A tryptophan on one of the target's helices marks one flank of this site, which also takes in several strands and the loops beyond them. The target is a bacterial calcineurin-like phosphoesterase domain-containing protein, possibly just one domain of it, and the binder is a 71-residue minibinder.

Target sequence: MCCAQRFACIGDYGFEGQPLRDVSNMIKSWNPEFIITTGDNNYESGEAATIDRNIGQYFHDYIFPYAGAYGTASPKAENRFFPSIGNHDVYTENGKPYRDFFTLPGNERYYEFTRGNLHFFVLNSDPSEPDGTSSTSVQGQWLKQKMAESKKP

Starting binder: MRVEYIGYDDGISVARIEVDPDDDPPSVFLSRRRRRGDDRDEYLLIINYRDGARVYLVDEDTAREILRRLL

Folding the sequences together gives this model.
């Protein structure tokens, strides 16, 4: 059907092993247009040494740009993997490995993006967020502004 | 919108989601996600309207505020 959007959502996944291999194979067998995550992408502590084997090993073909060891990036120079930063991802250098590994809109901790007629708003709810997490914080005000600018109510 | 939740024993959670602009609006989907090692929940909240949708990956307080303001 024209304009329908198909995507997968995965969470609490970021530890290499057979469970993640099985799940990632299942997700990719659906041929989703993109993948979003609800956080905890790189266990246990969000380290640079672990991120490629925990994420790139299973999803490099949805990630762009991709400079890891496990294969080719998402085709057509199109990123199709949109993670939400989780509390495990920030334990190392306030999430620097996460932000170095991914190229995401905005400040790469919280961001918005559009696919078709869907408008996505991705927050960082971890207490360590330097722009805050309350409704009056910099992040909170950003969300209010982006929702007001959206063509959708 | 069509959502298929597929849970796994190792705590990995998966959903397959299709949002169709021809779906009967408004429709709301809310999925609670418990973060490992943190007692606060994360939420996937989808509010689908006839001409599009908003998708929020947010904490509980934010999800509650969005629902209160929009519904």

The binder's second and fifth strands pair with target strands through backbone hydrogen bonds. Each candidate changes the running best, which at first is the starting binder. Every structure, and every verdict on whether binding rises, falls or holds, is computed rather than measured.

## Candidate 1

Tyr56, on the binder's fifth strand, rests against the target's Phe121 and Met147. If we change Tyr56 to Ser, should we expect the binder to improve?

Result: No, expect a decline. The binder can no longer be placed reliably on the target. Serine is small and polar, so it probably leaves bare the hydrophobic surface that the ring covers.

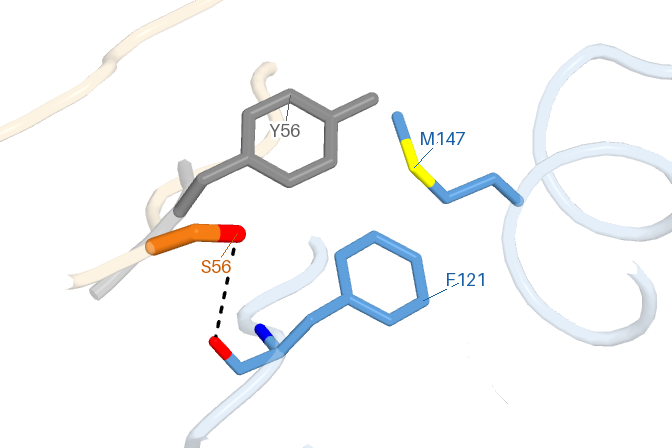
Tyr56 to Ser, with the old side chain in gray, the new one in orange and the target's Phe121 and Met147 in blue. In every panel, a dashed line is a polar contact in that particular model; the text counts only contacts that most of the models share.

## Candidate 2

The next binder residue, Leu57, touches the target's Ile36 and Val122 and pairs its backbone with Phe121 and Leu123. Does Leu57 to Phe affect how the binder binds?

Result: It seems to: predicted binding weakens. No trustworthy model of the complex emerges. Both side chains are hydrophobic, which suggests that the rigid ring is the wrong size or shape for this space.

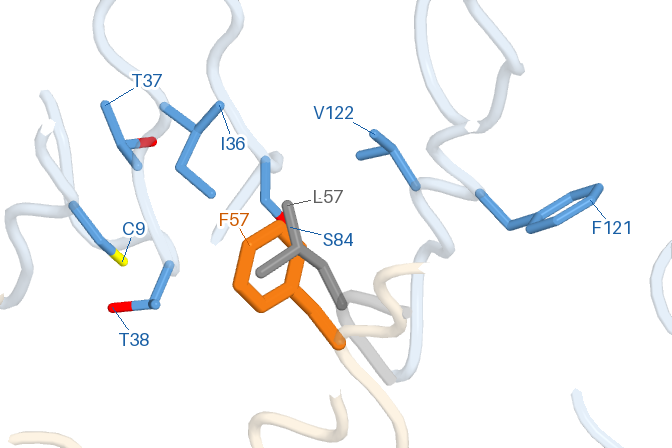
Leu57 to Phe, among target residues including Ile36, Phe121 and Val122.

## Candidate 3

On the same binder strand, Val55 lies against the target's Leu118 and Phe120, with backbone bonds to His119 and Phe121. What does Val55 to Ala do to binding?

Result: It weakens predicted binding. Alanine keeps the backbone bonds and the Phe120 contact but falls short of Leu118. The binder's Leu44 gains a contact with the target's Ile36, apparently too little to replace the lost hydrophobic surface.

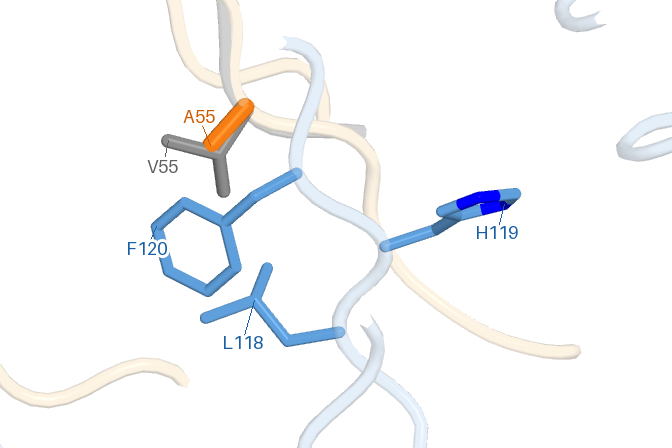
Val55 to Ala, beside the target's Leu118, His119 and Phe120.

## Candidate 4

Earlier in that strand, the binder's Ala53 pairs with the backbone of the target's Asn117 and His119. If we change Ala53 to Val, should we expect an improvement?

Result: No, a decline is expected. Valine keeps the pairing and reaches the target's Leu118, while the binder's Asp59 loses touch with the target's Ser125. The branched side chain may nudge the strand, though the contacts do not settle the cause.

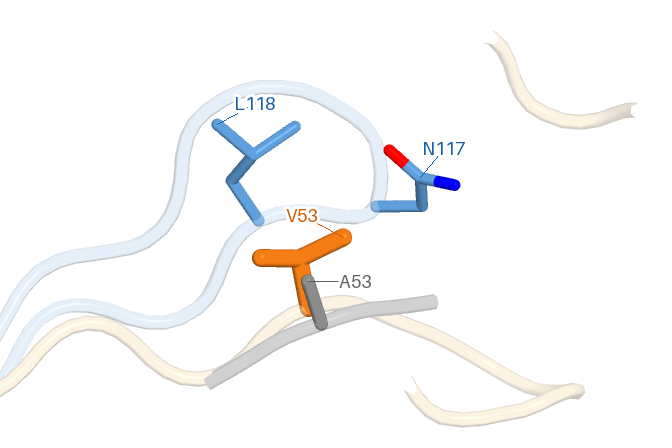
Ala53 to Val, beside the target's Asn117 and Leu118.

## Candidate 5

Arg40, in a binder loop, hydrogen-bonds to the backbone of the target's Ser125 and leans on Pro127. The binder's Val55 meets the target's Leu118 and Phe120. Do Arg40 to Thr and Val55 to Met together affect binding?

Result: They seem to: predicted binding weakens sharply. No dependable bound arrangement is found. Threonine may be too short to reach Ser125, and methionine too long for valine's place, but neither change can be blamed alone.

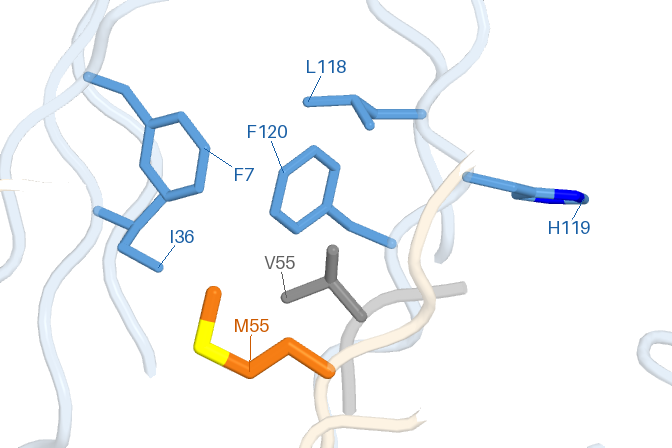
Val55 to Met, among target residues including Phe7, Ile36, Leu118 and Phe120.

## Candidate 6

Ile6, in a binder loop, sits against Met26 and Trp30 on a target helix. What does Ile6 to Val do to binding?

Result: It strengthens predicted binding, and this becomes the running best. Valine touches the same residues, and the binder's Val14 now meets the target's Val23. A smaller side chain might let the binder settle closer to the helix, but the evidence is thin.

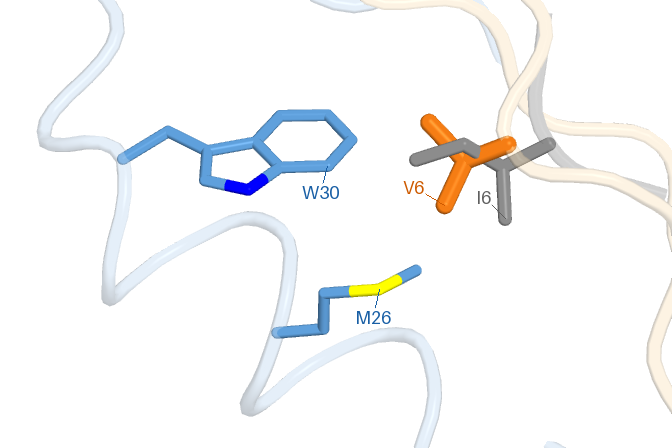
Ile6 to Val, with the target's Met26 and Trp30.

## Candidate 7

Arg34, in a binder loop, only grazes the target's Asp12. If we change Arg34 to Ile, should we expect the binder to improve?

Result: No, expect a steep decline. Isoleucine finds no lasting partner, the binder shifts on the target, and its Val14 leaves the target's Val23. Arginine may help through attraction to the negative aspartate, which needs no close contact, or by suiting the loop's shape.

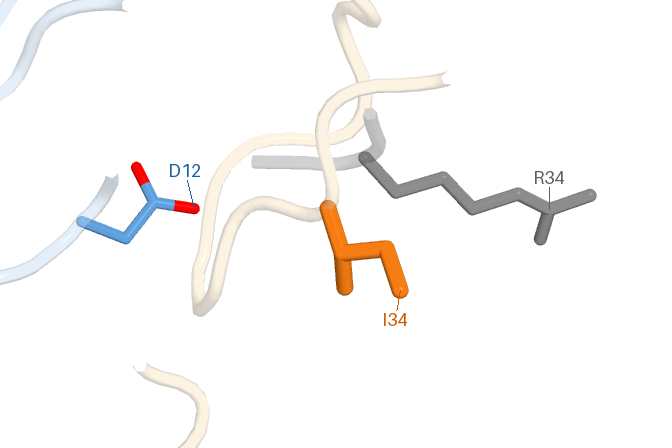
Arg34 to Ile, with the target's Asp12.

## Candidate 8

The binder's loop residue Asp51 brushes the target's Asn117 and Lys151, while Val58 on the binder's fifth strand contacts the target's Leu123. Do Asp51 to Val and Val58 to Ala affect binding?

Result: They seem to: modelled binding is far weaker. The binder's placement becomes uncertain. Losing a negative charge near lysine could matter, as could trimming a hydrophobic contact, and the two effects cannot be separated here.

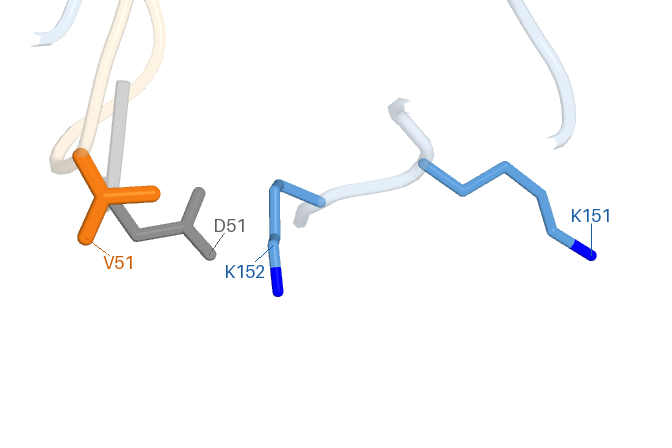
Asp51 to Val, with the target's Lys151 and Lys152.

## Candidate 9

Arg33, on the binder's third strand, lies against the target's Thr38. What does Arg33 to Tyr do to binding?

Result: It strengthens computed binding, and Tyr33 joins Val6 in the running best. Tyrosine keeps Thr38 and adds the target's Cys9, so a flat ring plausibly covers this uncharged patch better than a flexible, charged chain. Elsewhere, binder Val55 picks up target Leu118, binder Val14 loses target Val23, and binder Arg69 comes near the target's like-charged Lys144.

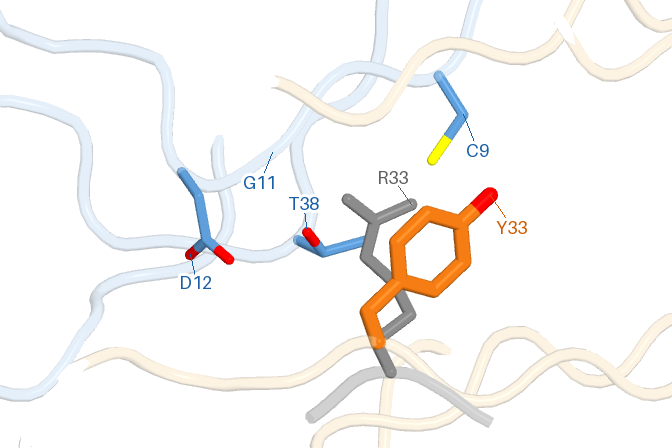
Arg33 to Tyr, with the target's Cys9, Gly11, Asp12 and Thr38.

## Candidate 10

Gly37, in a binder loop, makes only glancing contact with the target's Asn87. If we change Gly37 to Asp, should we expect an improvement?

Result: No, expect no meaningful difference, so glycine stays. Aspartate hydrogen-bonds to the target's His88, but the binder's Arg36 loses its backbone bond to that histidine, which looks like an even trade. The contact of binder Val14 with target Val23 returns without evident benefit.

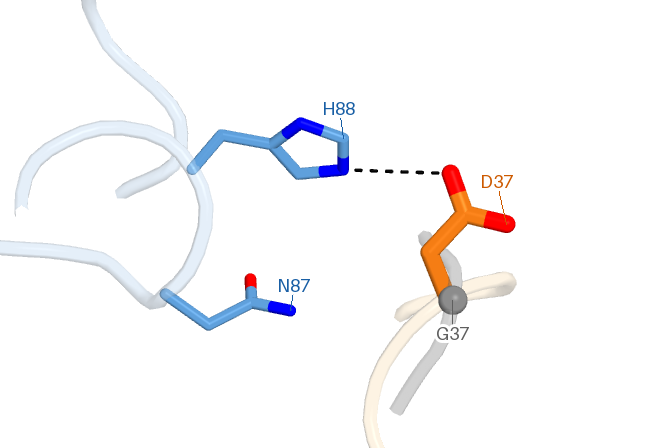
Gly37 to Asp, beside the target's Asn87 and His88.

## Candidate 11

Glu42, on the binder's fourth strand, touches the target's Thr38 and hydrogen-bonds to Ser125. Does Glu42 to Gln affect binding?

Result: It doesn't appear to in the prediction, and glutamate stays. Glutamine makes the same contacts, suggesting that they need no charge. Binder Arg16 moves away from the target's like-charged Arg6, while binder Arg35 loses a bond to the backbone of target Thr38.

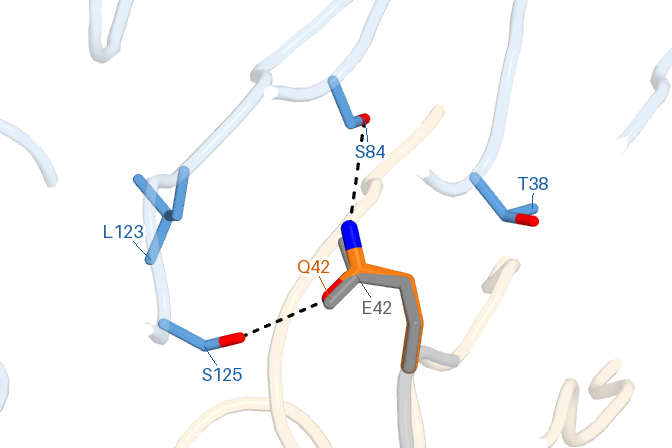
Glu42 to Gln, with the target's Thr38, Ser84, Leu123 and Ser125.

## Candidate 12

Neither Phe29, on the binder's third strand, nor Asp39, in the following loop, keeps consistent contact with the target. What do Phe29 to Tyr and Asp39 to Gly do to binding?

Result: They strengthen predicted binding, and both enter the running best. Tyr29 still has no regular partner, and Gly39 just skims the target's Asn87. New hydrogen bonds link binder Arg40 to target Thr133, and binder Arg54 to the backbone of target Ser150. Glycine's flexibility may help its neighbour Arg40 into place, but either change could be responsible.

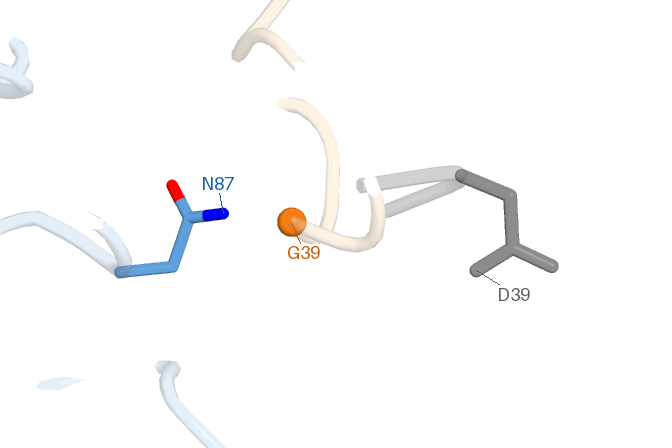
Asp39 to Gly near the target's Asn87, with the old binder laid onto the new pose.

## Candidate 13

The binder's Val6 still rests on the target's Met26 and Trp30. If we change Val6 to Ile, restoring the starting residue, should we expect the binder to improve?

Result: No, expect much the same binding, and valine stays. Isoleucine touches the same partners. Valine's earlier advantage may therefore depend on the rest of the binder, and the contacts do not explain why it fades.

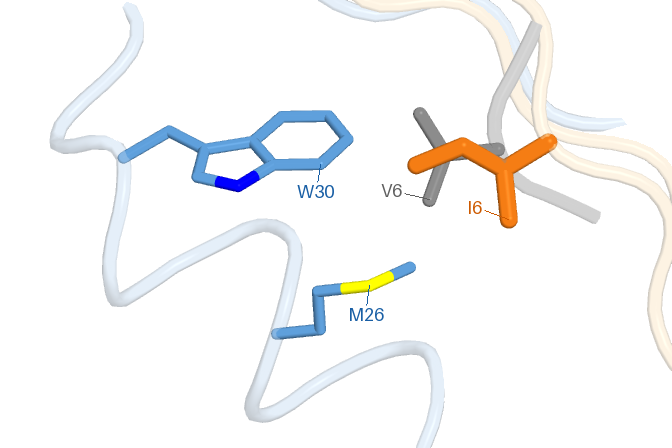
Val6 to Ile, with the target's Met26 and Trp30.

## Candidate 14

The binder's Val55 remains against the target's Leu118 and Phe120, its backbone paired with His119 and Phe121. Does Val55 to Gln affect binding?

Result: It seems to: predicted binding weakens greatly. The complex has no convincing structure. A polar amide is probably costly to bury among these hydrophobic residues. Together with alanine and, less directly, methionine, this points to a place suited to a nonpolar side chain of about valine's size.

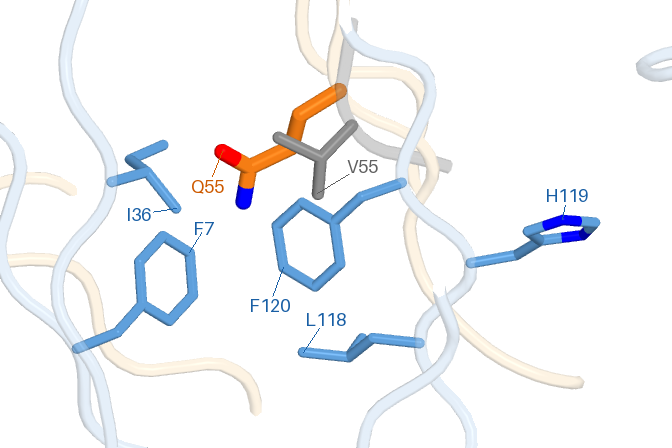
Val55 to Gln, among target residues including Phe7, Ile36, Leu118 and Phe120.

## Candidate 15

Asp10, in a binder loop, leans on the target's Pro19. What does Asp10 to Asn do to binding?

Result: Nothing notable; predicted binding holds steady, and aspartate stays. Asparagine scarcely reaches Pro19, so neither the charge nor close contact seems essential. Binder Val14 gains target Met26, and binder Arg35 meets target Gly39 while losing hydrogen bonds to the target's Ile85 backbone and Ser125.

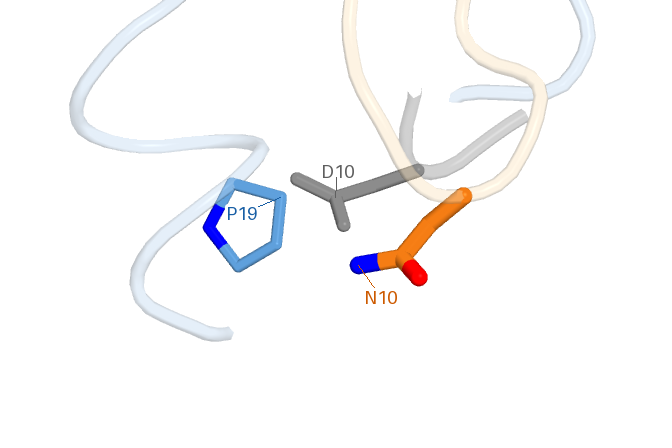
Asp10 to Asn, beside the target's Pro19.

## Candidate 16

In the present running best, Glu42 touches the target's Thr38 and hydrogen-bonds to Ser84 as well as Ser125. If we change Glu42 to Gln in this setting, should we expect an improvement?

Result: No, expect no meaningful difference, and the change is not kept. Glutamine retains Thr38 and Ser84 but trades Ser125 for the backbone of target Leu123, while binder Arg40 settles against Ser125. Hydrogen bonding again seems possible with or without the charge.

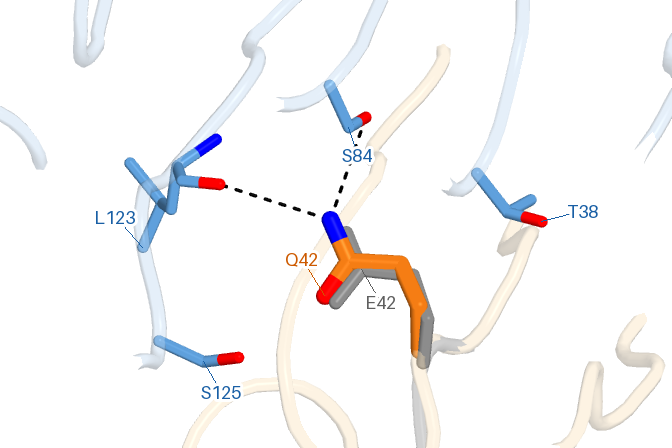
Glu42 to Gln, among the target's Thr38, Ser84, Leu123 and Ser125.

## Candidate 17

Val19, on the binder's second strand, pairs with the backbone of the target's Gln5 and contacts Phe7 and Leu118. Does Val19 to Ile affect binding?

Result: It doesn't appear to alter predicted binding, so valine stays. Isoleucine preserves all these contacts, suggesting room for an extra carbon but no reward for it. Binder Arg40 loses its contact with target Pro127.

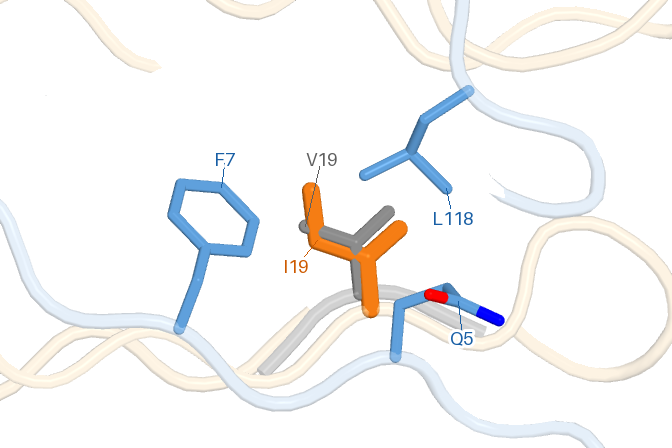
Val19 to Ile, with the target's Gln5, Phe7 and Leu118.

## Candidate 18

Arg69, on the binder's helix, has no persistent contact with the target. What does Arg69 to Lys do to binding?

Result: Nothing notable; computed binding holds steady, and arginine stays. Lysine likewise finds no lasting partner and keeps the positive charge, so the target probably sees little difference.

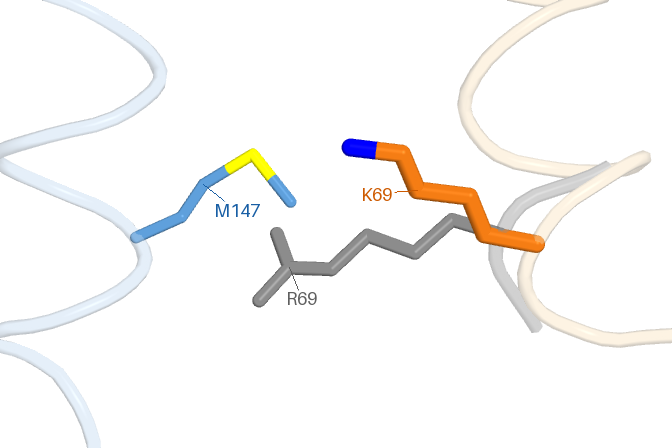
Arg69 to Lys, with the target's Met147.

## What the predictions favor

The best design overall is candidate 12, which carries Ile6 to Val, Phe29 to Tyr, Arg33 to Tyr and Asp39 to Gly. It is predicted to bind far better than the start, and its interface is modelled with confidence.

Final binder: MRVEYVGYDDGISVARIEVDPDDDPPSVYLSRYRRRGDGRDEYLLIINYRDGARVYLVDEDTAREILRRLL

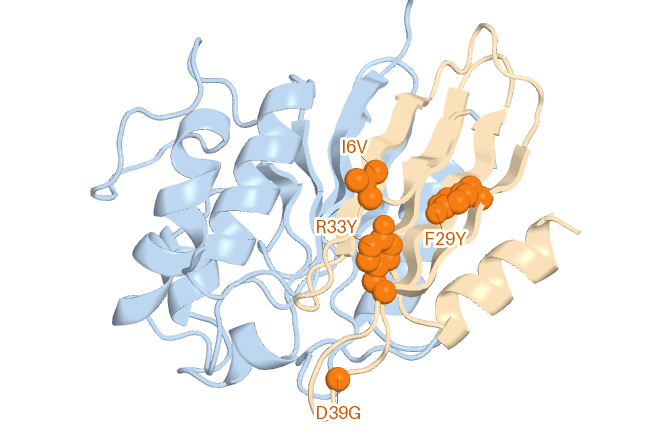
The final complex, with the target in pale blue, the binder in pale orange and the side chains that differ from the start as orange spheres.

The predictions favor a binder that pairs its backbone with the target's strands and lines them with well-fitted hydrophobic side chains. On the binder's fifth strand, that means small Ala53, compact Val55, aromatic Tyr56 and aliphatic Leu57. Every candidate that alters this strand fares worse. On the second strand, Ile17 and either valine or isoleucine at position 19 cover the target's Phe7. Binder Ile12, Val14 and valine or isoleucine at position 6 cover the helix bearing the target's Trp30, though the roles of positions 12, 14 and 17 rest on modelled contacts alone.

Near the target's Thr38, the predictions favor tyrosine over arginine at binder position 33 and accept glutamate or glutamine at 42. The binder loop between them does best keeping Arg34, with Gly39 introduced alongside Tyr29, and its Arg35, Arg36, Asp38 and Arg40 form hydrogen bonds with the target's loops. The changes to avoid are extra bulk at binder positions 53 and 57, a smaller or polar residue at 55, loss of the ring at 56, and a branched hydrophobic residue in place of Arg34.